Editing a nanobody against a Mycobacteroides NlpC/P60 domain

The target, an NlpC/P60 domain-containing protein from Mycobacteroides: MAAVGSVGGGGGGGGPLSGDLQSRLDQFVSQTAGKVEYAWGGGHDPNRPGMSQGVHDYGVADSFGDYKKQGVDCSGFTRWAYSAVTGNDVLGASTSQSQYSSGSSVSAPRSMDLAFPPSAFSGNGGPHHVQLYVGNGMIAEAPESGQTVRVRPVTPGTVFRRFLSEAA

The starting binder, a 113-residue nanobody: EVQLVESGGGVVQPGGSLRLSCVASRIDISEFTMAWYRQTPGNQRDWLATIMTSGSTKYADSVKGRFTVSRDNAKNTVYLQMNSLRPEDTALYYCRDYRGYYWGQGTLVTVSS

The site is mostly loops, presenting W40, H128, H129 and the P143–S145 stretch, with short helices contributing V60, S63, F64, Q97 and S119. At the start, the binder's CDR2 and framework W47 cover the target's V60–F64 helix, CDR3 lies against W40 and H128, and T33 in CDR1 hydrogen-bonds to the target's E144.

All structures and binding changes here come from computation, not measurement. Numbering is sequential along each chain rather than following an antibody scheme, and edits are always in the binder.

1. With T50R/Y98W/Y102V, predicted affinity improves over the start. The pose shifts, and in CDR2, R50 keeps threonine's contact with the target's V60 while adding F64 and a hydrogen bond to S63. In CDR3, W98 gives up tyrosine's hydrogen bonds to the target's S145 but packs against Y38, W40, E144 and S145, where a broad indole plausibly suits the aromatic neighbours. Position 102 only grazes the target either way. The credit cannot be divided, and all three edits pass into the working design.

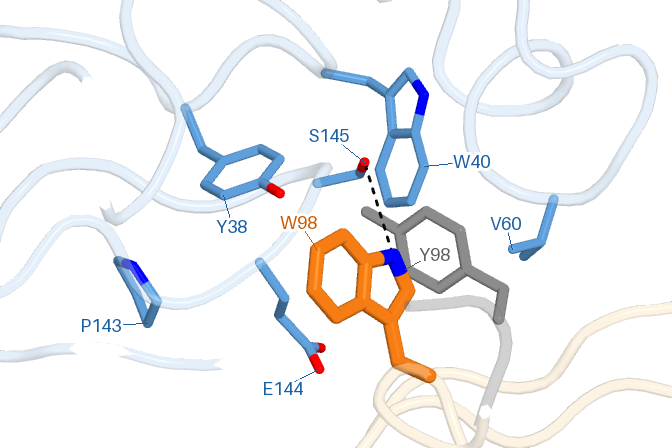
Y98W near target Y38, W40 and S145, with the old binder laid onto the new pose, the old side chain gray, the new one orange and target residues blue. Here and below, any dashes link polar atoms that lie close in one sampled model; the text counts only contacts that most of the models share.

2. F32I/S54Y/W98H appears highly detrimental to predicted binding. H98 hydrogen-bonds to the target's S145 and reaches V60 and A61, but the smaller ring loses Y38. In CDR1, I32 loses a faint contact with the target's S119, while position 54 in CDR2 has no lasting partner before or after. Any of the three could contribute, and none is kept.

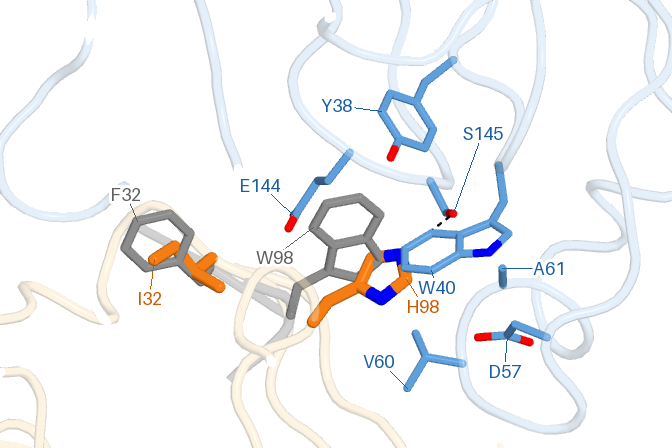
W98H and F32I, with target Y38, W40, V60 and S145.

3. Introduced into the working design, T33S/S54Y/V102Y produces a large predicted loss in binding. No reliable pose emerges, so there are no new contacts to read. The binder's T33 had packed against the target's F64 and bonded to E144 through both side chain and backbone, whereas the other two positions were peripheral. That alone does not identify the cause.

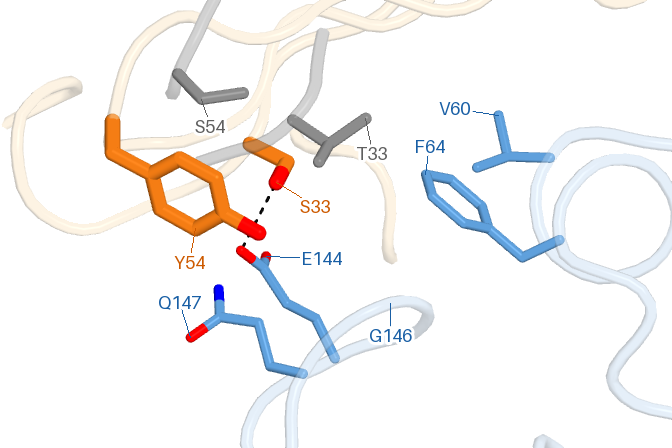
T33S and S54Y, with target V60, F64 and E144.

4. Taken together, F32Y/R50T/M52T appears to disfavor binding strongly in the model, and the docking becomes uncertain. The binder's R50 and M52 both lay against the target's F64. Shortening both may leave that ring poorly covered, although F32Y could also matter.

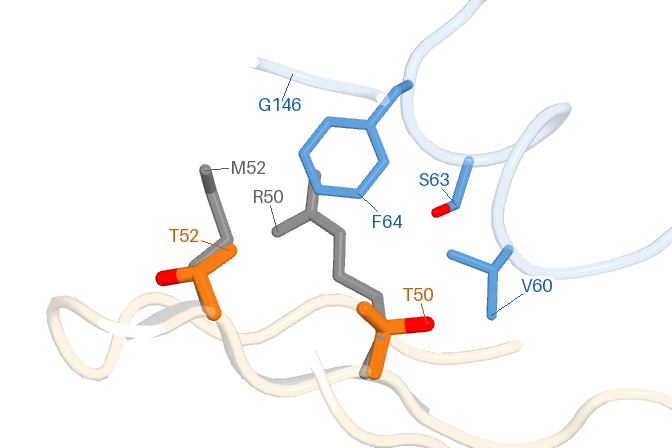
R50T and M52T, with target V60, S63 and F64.

5. For R50T/M52R/W98Y, predicted affinity falls far below the working design, again without a trustworthy pose. Two edits restore starting residues, and the third puts a charge where methionine met the target's F64. Both this design and the last remove M52, but both also carry R50T, so the effects remain entangled.

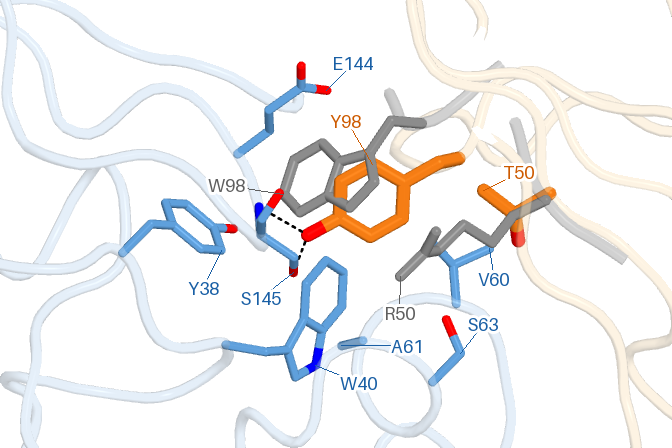
W98Y and R50T, with target Y38, W40, V60 and S63.

6. A35G/R99S/Y101V appears very damaging to modelled binding, and the binder cannot be placed with confidence. In the working design, A35 touches the target's V60 and Y101 packs against W40 and H128. The binder's R99 hydrogen-bonds to S119 and H129 and forms a salt bridge with E141, albeit near the target's like-charged R150. I suspect the smaller replacements cannot span these distances.

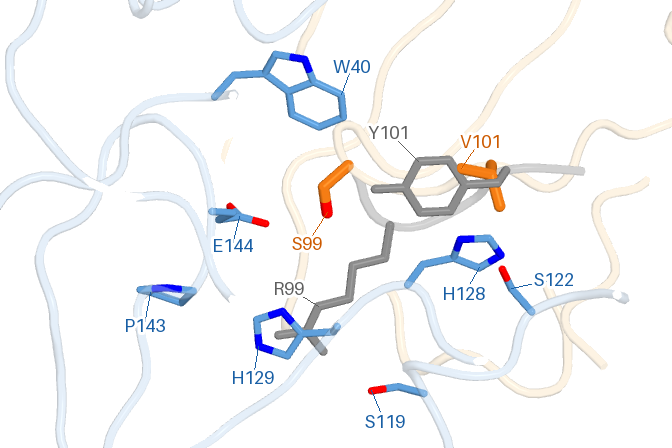
R99S and Y101V laid onto the earlier design's pose, with target W40, H128 and H129.

7. Placed in the working design, S54Y produces a predicted loss in binding. Neither serine nor tyrosine holds a contact with the target, so the interface does not explain it. The edit may have contributed to designs 2 and 3, but both fell further.

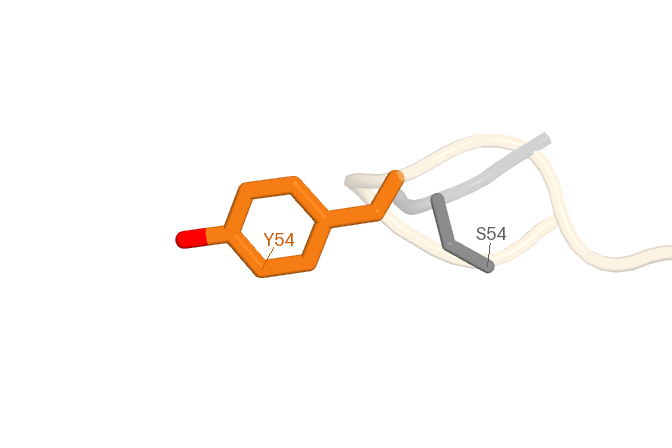
S54Y, with no target residue close enough to be drawn.

8. Taken on its own, F32I is predicted to disfavor binding strongly. Phenylalanine only brushed the target's S119 and E144, and isoleucine still brushes E144. Elsewhere, the binder's R99 loses its hydrogen bond to S119 and E1 leaves S122, so the ring may support its neighbours in this pose. Design 2 lost those same contacts, which means its drop need not be due to W98H.

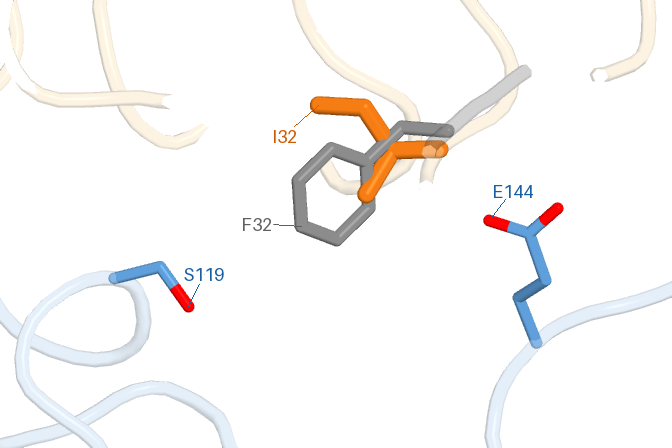
F32I, with target S119 and E144.

9. With T33R/W98K/V102L, computed affinity is greatly diminished, and no dependable pose is found. The nearby acid, the target's E144, might seem to invite positive charges. But the edits remove the hydroxyl that bonded to it and the indole that covered Y38 and W40, and long flexible cations are probably poor substitutes.

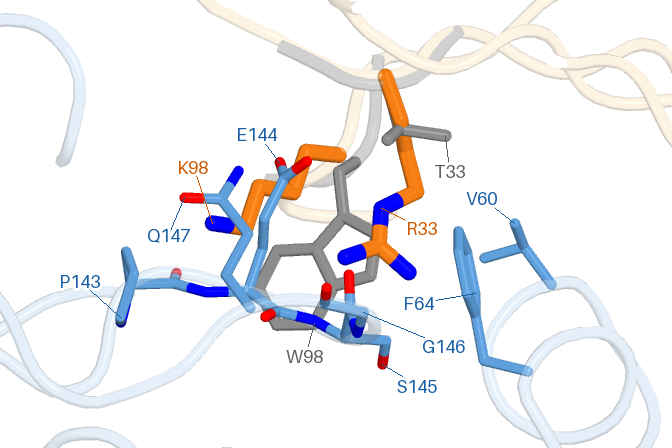
W98K and T33R laid onto the earlier design's pose, with target F64, E144 and S145.

10. F32I/R50V/Y101F appears beneficial to predicted binding. The pose shifts again: V50 packs only against the target's V60, M52 gains V60 and E144, and the backbone of the binder's T53 takes over a bond to E144 from that of T33. F101 stays against the target's H128 and trades W40 for Q97, while I32 has no persistent contact. Since F32I was costly alone, its effect probably depends on the pose, or the other edits outweigh it. All three join the working design.

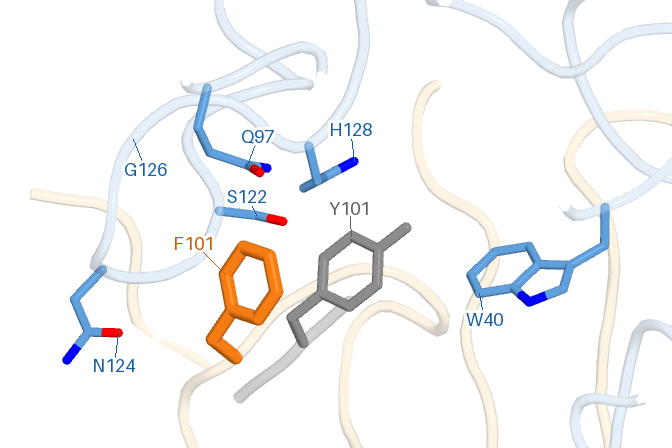
Y101F, with target W40, Q97 and H128.

11. Introduced into this working design, D97A/W98R/V102Q produces a steep predicted loss, leaving the pose unresolved. In CDR3, D97 had hydrogen-bonded to the target's S122 and H128, which alanine's side chain cannot do. W98 had packed against Y38, W40, V60 and A61 and bonded to D57, and V102 had rested on N124. Losing polar anchoring and aromatic packing together is a plausible cause.

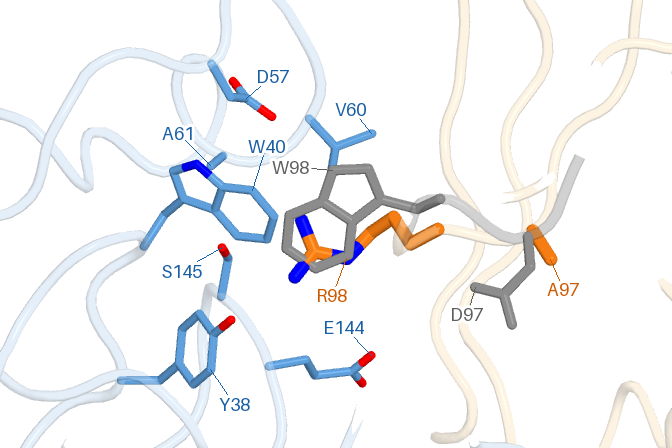
W98R and D97A, with target Y38, W40, D57 and V60.

12. By itself, A35L appears to disfavor binding severely in the model, with no credible pose. The alanine, at the end of CDR1, only just reaches the target's V60. Leucine may crowd that contact or the binder's own neighbouring side chains, so a light contact need not mean spare room.

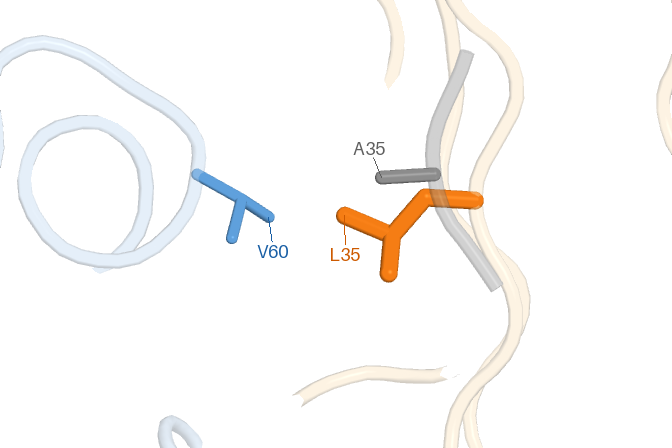
A35L, with target V60.

13. For I27L/W98T/R99Q, predicted affinity drops far below the working design, and the binder's placement is uncertain. I27 in CDR1 had packed against the target's P118 and S119. R99 had lain along W40 and H128, bonding to H129 and the backbone of P143. Glutamine is shorter and neutral, and threonine offers little of tryptophan's surface, so I suspect the CDR3 edits, though neither is isolated.

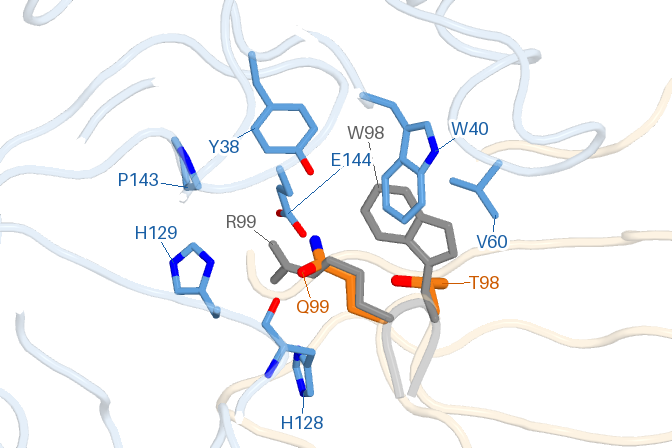
R99Q and W98T, with target Y38, W40, H129 and P143.

14. T33S appears beneficial to modelled binding. Serine keeps the hydrogen bond to the target's E144, while the binder's I32 gains contact with S122 and the backbone of V2 bonds to N124. Dropping the methyl may let CDR1 settle closer, now that position 33 no longer packs against F64. Design 3 carried this edit with different partners and on an earlier background. S33 enters the working design.

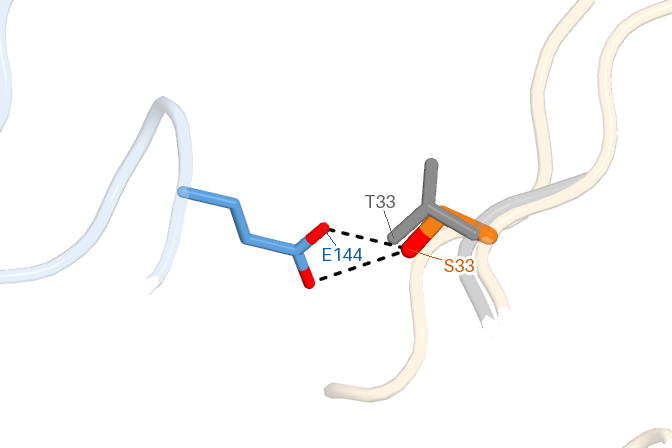
T33S, with target E144.

15. Added to the working design, K58R/W98G/R99K produces a large predicted loss. In CDR2, R58 keeps lysine's packing on the target's S63 and F64 and adds a bond to the S63 backbone. K99 preserves the bonds to H129 and P143 but loses arginine's packing, and G98 abandons W40, V60 and A61. The binder's I32 also leaves S119 and S122. Hydrogen bonds evidently do not make up for so much lost packing, and the edits are discarded.

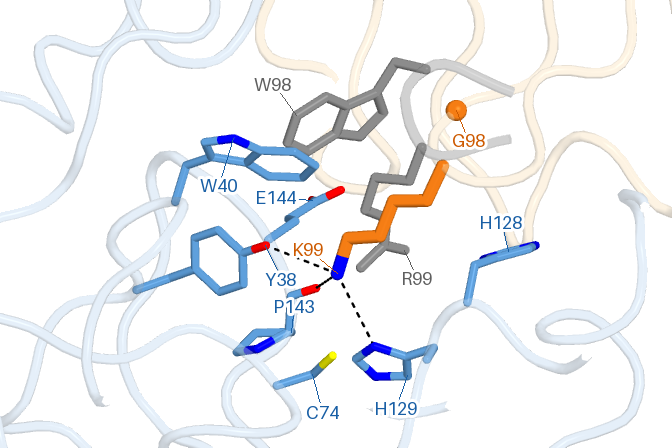
R99K and W98G, with target W40, H128, H129 and P143.

The best overall is design 14, which has a confidently modelled interface and is predicted to bind far better than the start. It carries F32I/T33S/T50V/Y98W/Y101F/Y102V: EVQLVESGGGVVQPGGSLRLSCVASRIDISEISMAWYRQTPGNQRDWLAVIMTSGSTKYADSVKGRFTVSRDNAKNTVYLQMNSLRPEDTALYYCRDWRGFVWGQGTLVTVSS

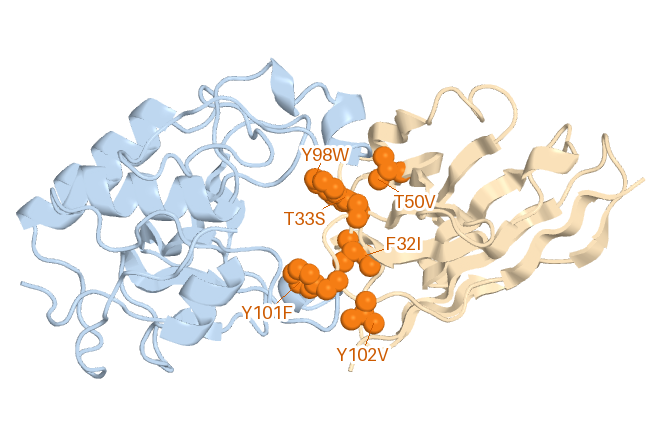
The final complex, with the target pale blue, the binder pale orange and side chains that differ from the start as orange spheres.

The predictions favor a CDR3 that combines broad packing with polar anchors: tryptophan at 98 against the target's W40, V60 and A61, arginine at 99 along W40, H128 and H129, aspartate at 97 bonding to S122 and H128, and an aromatic ring at 101 beside H128. Every design that replaced W98 or R99 fared far worse, although always with other edits present.

The target's V60–F64 helix appears to suit nonpolar cover from the binder's W47, V50 and M52 and the stem of K58. Its E144 is well served by neutral hydrogen-bond donors, with serine preferred to threonine at binder position 33 in the final pose. The binder's I27 and I32 cover S119 and S122, but isoleucine at 32 is supported only alongside V50 and F101. The predictions argue against leucine at 35, tyrosine at 54, and trading CDR3's large side chains for small ones or its tryptophan for a charge.